Engineer: How does a nanobody grip a surface where charged side chains crowd around a few nonpolar ones? That is the problem posed by this site on translation initiation factor SUI1 from Nitratifractor.

The target sequence is: MFEIGAKIDAGWSSDNKQKKKSKSSEDALPPEKHTLKIRLEKRRGKWVTLCSPFRLPREEKSRLLSSLKKELGCGGTFKEETLELQGKRSEELRQALKQRGFSKTN

The starting nanobody is: QVQLVESGGGSAQPGGSLRLSCAVSGSLNDDFTMGWFRQAPGKQRELVARIFSLLGFENYADSVKGRFTISRDNGWNTVYLQSNSLKPEDSAVYYCNVVEILPTPGGHDNYWGQGTQVTVSS

Structure prediction before any mutation:
């Protein structure tokens, strides 16, 4: 479950505009150039599937997140370069990422 | 229902060019790929090029990088393959392909055209 609502600038908040705007599209990689690590973490008694590091602009992270949540039927968020999905979904996430061109995962 | 109709196949000399077109009709979700596969006699069908609608990324087979260019119109009604510097090993039946990554229940999520022959003389 998304208890944080991480859509706000989790680094916080109104001053985040100072945060290095220049790094967005220059740091982006094509999906096939990503080397992603998927791992599980237990938080407040519930499992979360984590995947990092994504090198994508903020808008592309948002589109990817929305699509993955629809496909997998779960909650999730991006925190910086890390995708977080509700539940134990390592294999489902691996396959969903592969369908979208992210072919290098653990 | 999605329907695909290829055109633009035919014969070419080595070093020549062909432009393949695929007319796409029907409704698509927001998360799909459009592209081209090919199959030569005795070989498995292989990816040539595709575009991911979600992020706009393009994939190319190593054997065609720098020679082939995939493109589409703004409405995703036509996808093109500009095939330059053709070689005899590019001879194959080329298939237009659409994959809906967010499929509907019970529906088809992988669509193929009829194929168009490309023949490059030796």
């Amino acid at each position: 479950m998304f208890e944080i609502g991480a859509k706000i600038d989790a680094g916080w908040s109104s001053d985040n505009k100072q945060k290095k705007k220049s790094k967005s599209s220059e740091d982006a990689l094509p999906p096939e150039k990503h080397t992603l690590k998927i791992r599980l973490e237990k938080r407040r008694g519930k499992w979360v599937t984590l995947c990092s590091p994504f090198r994508l602009p903020r808008e592309e992270k948002s589109r990817l997140l929305s699509s993955l949540k629809k496909e997998l039927g779960c909650g999730g968020t991006f925190k910086e370069e890390t995708l977080e999905l509700q539940g134990k979904r390592s294999e489902e996430l691996r396959q969903a990422l592969k369908q979208r061109g992210f072919s290098k995962t653990n | 229902q999605v329907q695909l109709v290829e055109s633009g196949g035919g014969s070419a000399q080595p070093g020549g060019s062909l432009r393949l077109s695929c007319a796409v009709s029907g409704s698509l979700n927001d998360d799909f790929t459009m592209g081209w596969f090919r199959q030569a006699p005795g070989k498995q069908r292989e990816l040539v090029a595709r575009i991911f609608s979600l992020l706009g990324f393009e994939n190319y087979a190593d054997s065609v990088k720098g020679r082939f260019t995939i493109s589409r119109d703004n409405g995703w009604n036509t996808v093109y393959l500009q095939s330059n510097s053709l070689k005899p090993e590019d001879s194959a039946v080329y298939y237009c392909n659409v994959v809906e990554i967010l499929p509907t229940p019970g529906g088809h999520d992988n669509y193929w055209g009829q194929g168009t022959q490309v023949t490059v003389s030796s």

Analyst: Its loops have to fit against helices and adjoining loops without burying charges unpaired. Every structure and binding effect here is a computed prediction, not a measurement. Numbering runs sequentially along each chain, with no antibody scheme, and all mutations are in the nanobody.

Engineer: In CDR2, Leu54 lies against the target's Arg63, Leu64 and Ser67, with a backbone hydrogen bond to Arg63. What does Leu54→Phe do?

Analyst: It is predicted to destabilize the complex severely. No reliable binding geometry emerges, perhaps because a rigid ring is too bulky against this helix.

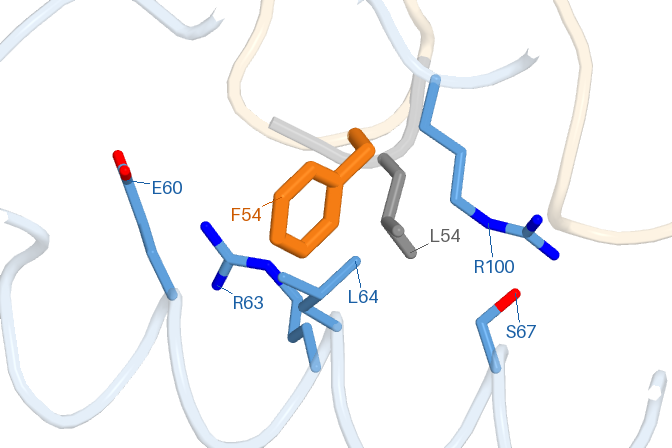
Leu54→Phe overlaid on the parent pose near target Arg63, Leu64 and Ser67, with the old side chain gray, the new orange and target residues blue. In every panel, a dashed line is a polar contact in that particular model; only those that persist from model to model count as bonds in the text.

Engineer: And Leu54→Pro, against the same helix?

Analyst: Predicted affinity is far lower, and the nanobody's placement becomes uncertain. Proline restricts the backbone and may distort CDR2.

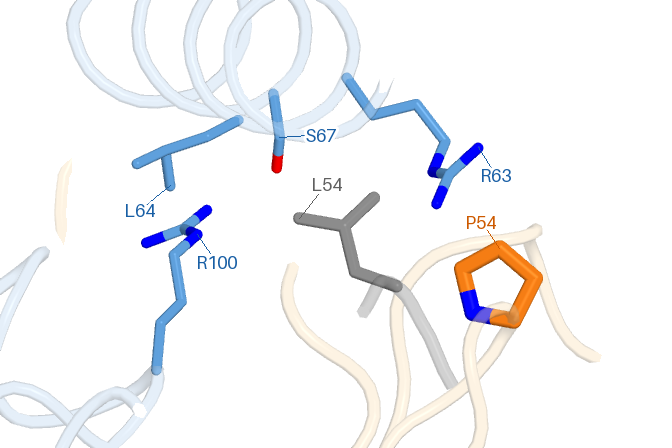
Leu54→Pro overlaid on the parent pose near target Arg63, Leu64 and Ser67.

Engineer: Phe57, also in CDR2, rests on the target's Pro30 and Pro31. What about Phe57→Asp?

Analyst: Predicted affinity falls sharply, with no trustworthy pose. Aromatic rings stack well on prolines, whereas a short carboxylate probably covers little and repels the nearby target Glu32.

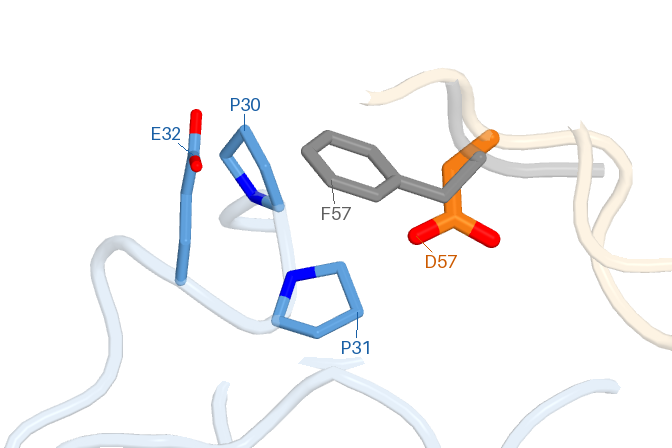
Phe57→Asp overlaid on the parent pose near target Pro30, Pro31 and Glu32.

Engineer: What does Phe57→Tyr do at those prolines?

Analyst: It is predicted to stabilize the complex, and this variant becomes the parent sequence. The ring keeps both prolines and now also contacts and hydrogen-bonds to target Glu32. The hydroxyl seems to add a polar anchor at no cost in packing.

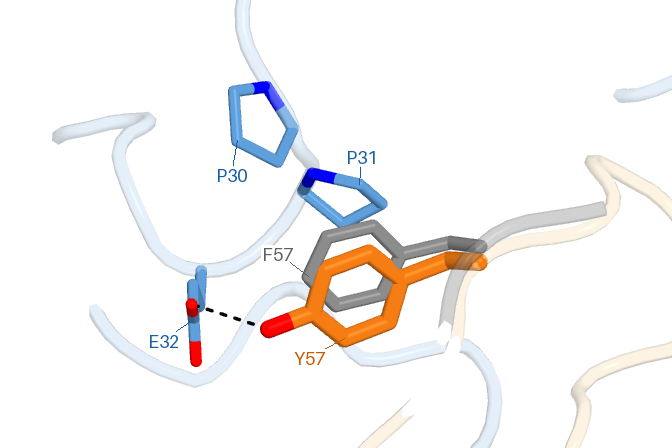
Phe57→Tyr with target Pro30, Pro31 and Glu32.

Engineer: With Tyr57 touching those three residues, how does Tyr57→Glu fare?

Analyst: The model predicts much lower affinity and cannot place the nanobody with confidence. Like aspartate, glutamate removes the ring and likely sets acid against acid.

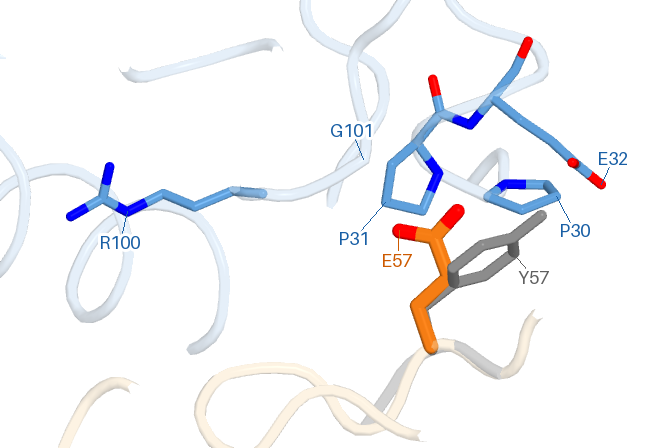
Tyr57→Glu overlaid on the parent pose near target Pro30, Pro31 and Glu32.

Engineer: Leu55 in CDR2 contacts the target's Glu60 and Phe102. What happens with Leu55→Ile?

Analyst: This is predicted to destabilize the complex greatly, leaving no dependable pose. Isoleucine is the same size but branches closer to the backbone, so shape probably matters here beyond hydrophobicity.

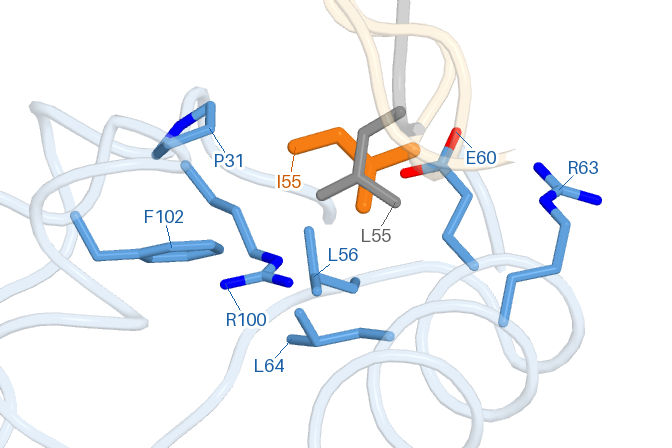
Leu55→Ile with target Glu60, Leu64 and Phe102.

Engineer: Glu58 in CDR2 makes no lasting contact with the target. What about Glu58→Thr?

Analyst: Predicted affinity is higher, and Thr58 joins the parent sequence. It only grazes target Glu32, so contacts don't explain the gain. Removing a negative charge near that acid may help.

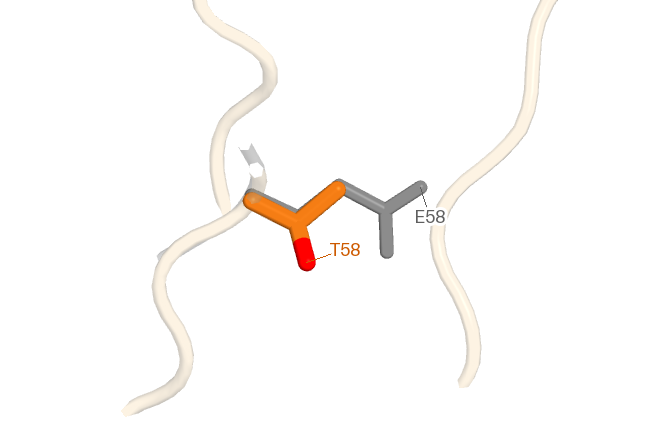
Glu58→Thr, with no target residue close enough to be drawn.

Engineer: In CDR3, Leu102 leans on the target's Lys70 and Glu71. How does Leu102→Asp do?

Analyst: A large drop in affinity is predicted, and the binding mode is unresolved. Aspartate could in principle pair with the lysine, but it may instead repel the glutamate and forfeit packing on both side chains' carbon stems.

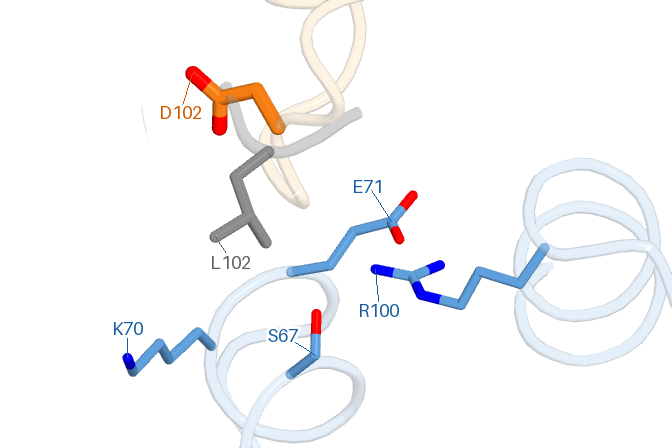
Leu102→Asp overlaid on the parent pose near target Lys70 and Glu71.

Engineer: In the current parent sequence, Tyr57 still covers the target's two prolines, but it now contacts and hydrogen-bonds to target Glu60. What does Tyr57→Trp do?

Analyst: It is predicted to destabilize the complex strongly. Tryptophan touches target Pro30, Pro31 and Glu32 but loses Glu60 and the hydrogen bond. That loss probably contributes, and the larger ring may fit awkwardly.

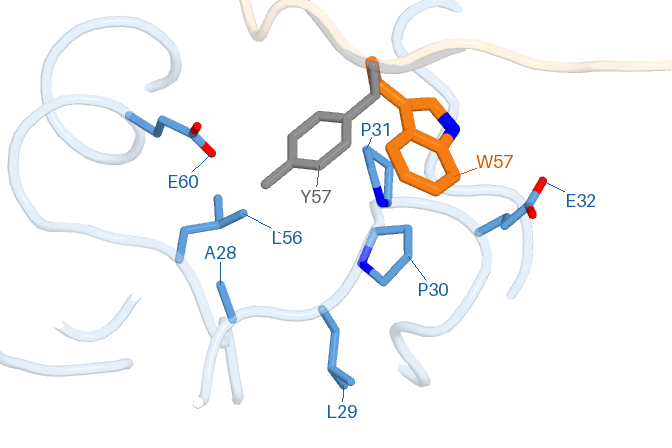
Tyr57→Trp with target Pro30, Pro31, Glu32 and Glu60.

Engineer: Phe52 in CDR2 sits on the target's Arg100 and Gly101. And Phe52→Pro?

Analyst: Predicted affinity is far lower, with no credible docking. A flat ring suits an arginine and the exposed backbone of a glycine. Proline likely loses that cover and may bend the loop's base.

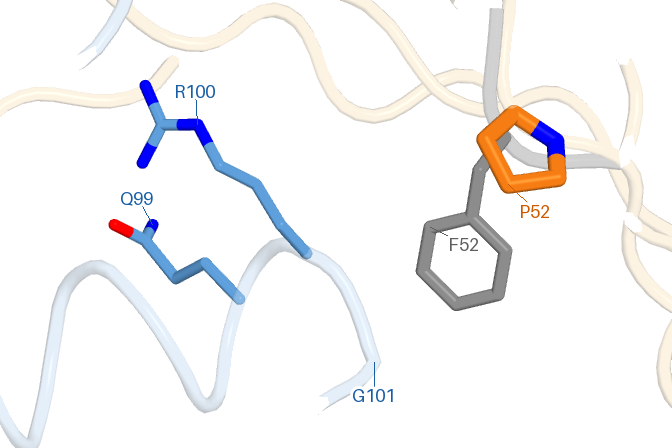
Phe52→Pro overlaid on the parent pose near target Arg100 and Gly101.

Engineer: What about Tyr57→Pro, where the tyrosine meets target Pro30, Pro31 and Glu60?

Analyst: Severe destabilization is predicted, and the pose is again uncertain. Proline has neither an aromatic face nor a hydroxyl, so it presumably replaces neither interaction.

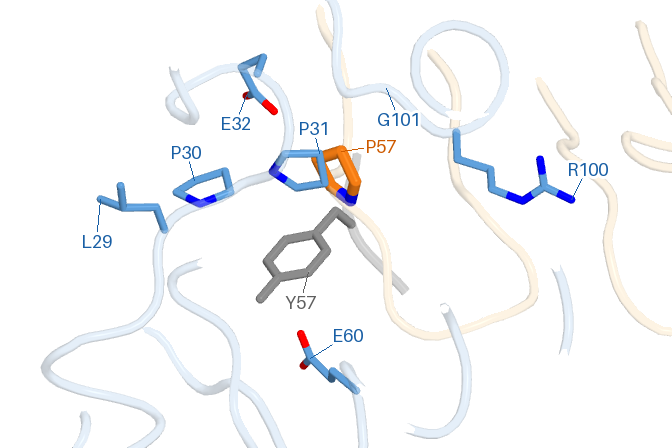
Tyr57→Pro overlaid on the parent pose near target Pro30, Pro31 and Glu60.

Engineer: Ile101 in CDR3 nestles against the target's Gln99 and Arg100. How does Ile101→Val fare?

Analyst: Predicted affinity drops steeply, and no convincing complex forms in the model. Valine is one carbon shorter and may leave a gap, though the contacts hardly explain so large an effect.

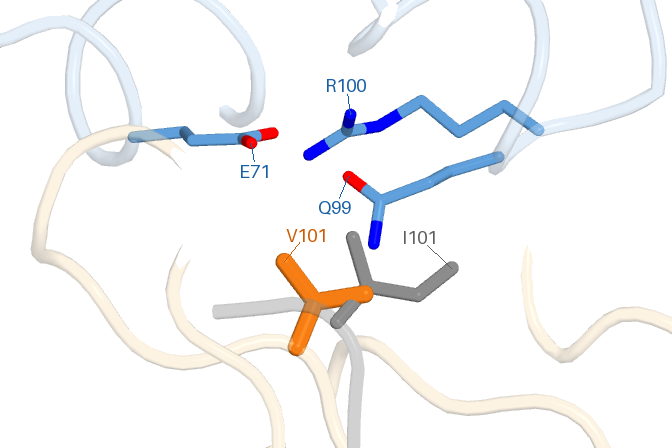
Ile101→Val overlaid on the parent pose near target Gln99 and Arg100.

Engineer: Pro103 in CDR3 just brushes the target's Glu71. What does Pro103→Tyr do?

Analyst: The mutation is predicted to stabilize the complex and enters the parent sequence. Tyr103 lies against target Lys70. The benefit could come from that contact, from freeing the backbone of proline's constraint, or both.

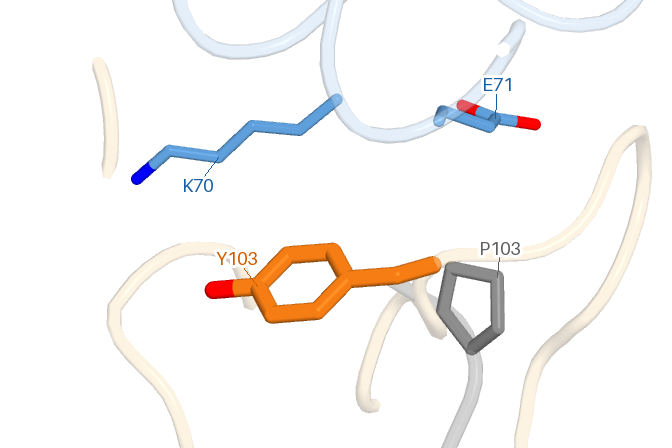
Pro103→Tyr with target Lys70 and Glu71.

Engineer: Thr33 in CDR1 makes only glancing contact with the target's Gln99. And Thr33→Val?

Analyst: Predicted affinity is essentially unchanged, so the parent sequence keeps threonine. Valine has a similar shape and the same marginal contact, suggesting that the hydroxyl contributes little.

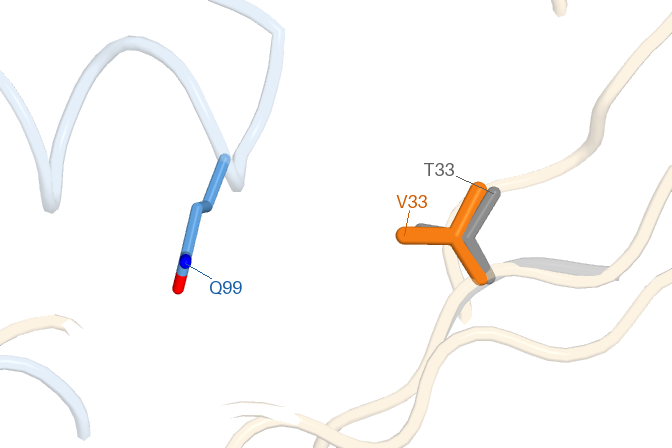
Thr33→Val with target Gln99.

Engineer: Asp31 in CDR1 hydrogen-bonds to the target's Ser67 and forms a salt bridge with its Arg100. What about Asp31→Tyr?

Analyst: That is predicted to destabilize the complex heavily, with no well-defined pose. Tyrosine removes the charge and probably crowds a spot suited to a small polar group.

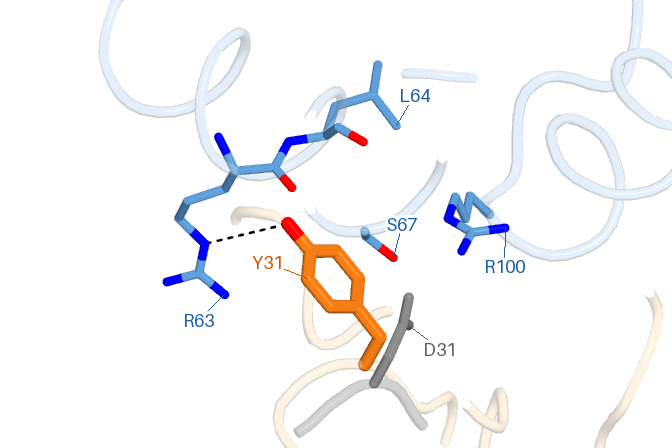
Asp31→Tyr with target Ser67 and Arg100.

Engineer: Back at Phe52, on target Arg100 and Gly101, what does Phe52→Tyr do?

Analyst: Predicted affinity is lower. The ring keeps both contacts, so they don't account for the loss. The hydroxyl gains no hydrogen bond to the target and may be costly to shield from water.

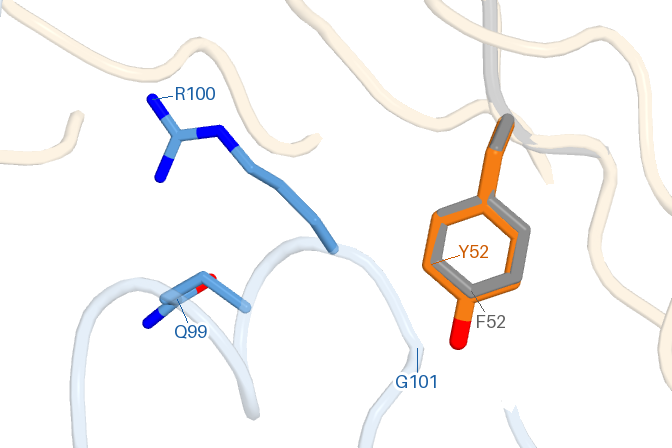
Phe52→Tyr near target Arg100 and Gly101, with the parent overlaid on the variant's pose.

Engineer: And Tyr57→Phe, with the tyrosine on the target's prolines and bonded to its Glu60?

Analyst: The reversion is predicted to destabilize the complex. Phenylalanine retains target Pro30 and Pro31 but loses Glu60. Only the hydroxyl differs, which supports a real role for its hydrogen bond in the model.

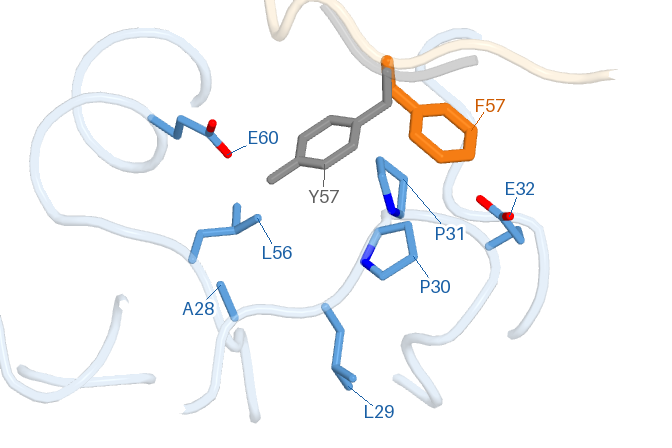
Tyr57→Phe with target Pro30, Pro31 and Glu60.

Engineer: Leu54 still contacts target Arg63, Leu64 and Ser67. How does Leu54→Thr fare?

Analyst: Predicted affinity stays about level, and leucine is retained. Thr54 contacts target Arg100 instead. The nanobody's Phe52 gains target Gln99 and its Ile101 gains target Glu71, while its Asp31 loses the salt bridge. These shifts seem to offset one another, so a smaller residue can be accommodated and that salt bridge is not indispensable.

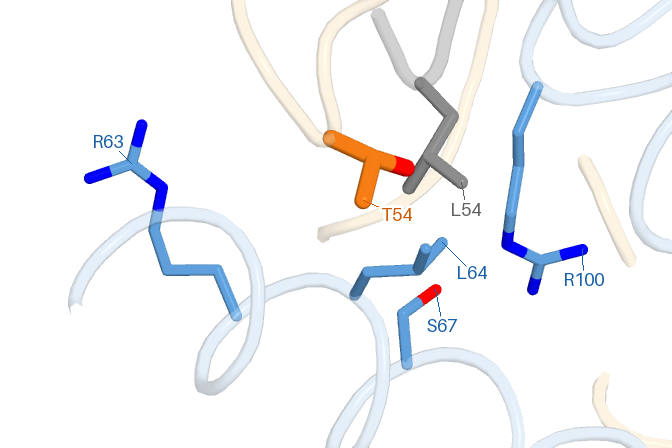
Leu54→Thr with target Arg63, Leu64, Ser67 and Arg100.

Engineer: Tyr103 rests on target Lys70. What happens with Tyr103→Asn?

Analyst: No appreciable change in affinity is predicted, so tyrosine stays. Asparagine also contacts target Lys70, although the nanobody's Asn59 loses a hydrogen bond to target Glu32. The earlier gain at this position therefore seems not to require an aromatic ring.

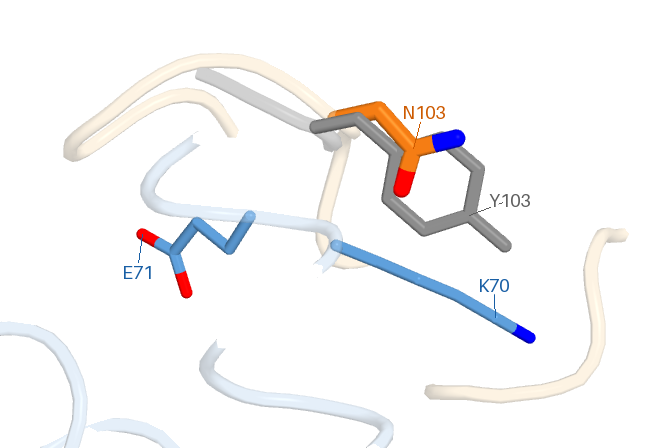
Tyr103→Asn near target Lys70 and Glu71, with the parent overlaid on the variant's pose.

Engineer: Which design comes out best overall?

Analyst: The one carrying Phe57→Tyr, Glu58→Thr and Pro103→Tyr. Its predicted affinity is far higher than the starting nanobody's, and its interface is modelled with confidence.

Its sequence is: QVQLVESGGGSAQPGGSLRLSCAVSGSLNDDFTMGWFRQAPGKQRELVARIFSLLGYTNYADSVKGRFTISRDNGWNTVYLQSNSLKPEDSAVYYCNVVEILYTPGGHDNYWGQGTQVTVSS

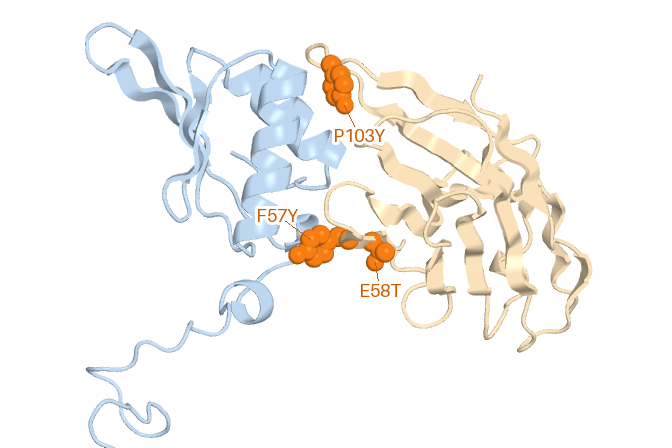
The final complex, with the target pale blue, the nanobody pale orange and side chains that differ from the start as orange spheres.

Engineer: So what does this target want from a binder?

Analyst: The predictions favor closely fitted nonpolar side chains with a few well-placed polar groups. In CDR2, that means Phe52 on target Arg100 and Gly101, Leu55 on target Glu60 and Phe102, and Tyr57 covering the two prolines while hydrogen-bonding to a glutamate. Position 54 accepts leucine or threonine, and position 58 does better with threonine than glutamate. In CDR1, small, acidic Asp31 suits target Ser67 and Arg100.

In CDR3, they favor Ile101 against target Gln99 and Arg100, and tyrosine or asparagine at 103 against target Lys70. Leucine is preferred to aspartate at 102, although it is not among the final design's main contacts. That design also has Asn59 bonded to target Glu32, Pro105 against target Leu72 and Glu92, and the Gly106 backbone bonded to target Glu71, but no variant tests those nanobody positions.

The predictions argue against acids at 57 and 102, proline at 52, 54 and 57, and extra bulk such as Tyr31, Phe54 or Trp57. Even the conservative choices Tyr52, Ile55 and Val101 lower predicted affinity, so shape appears to count as much as chemical class.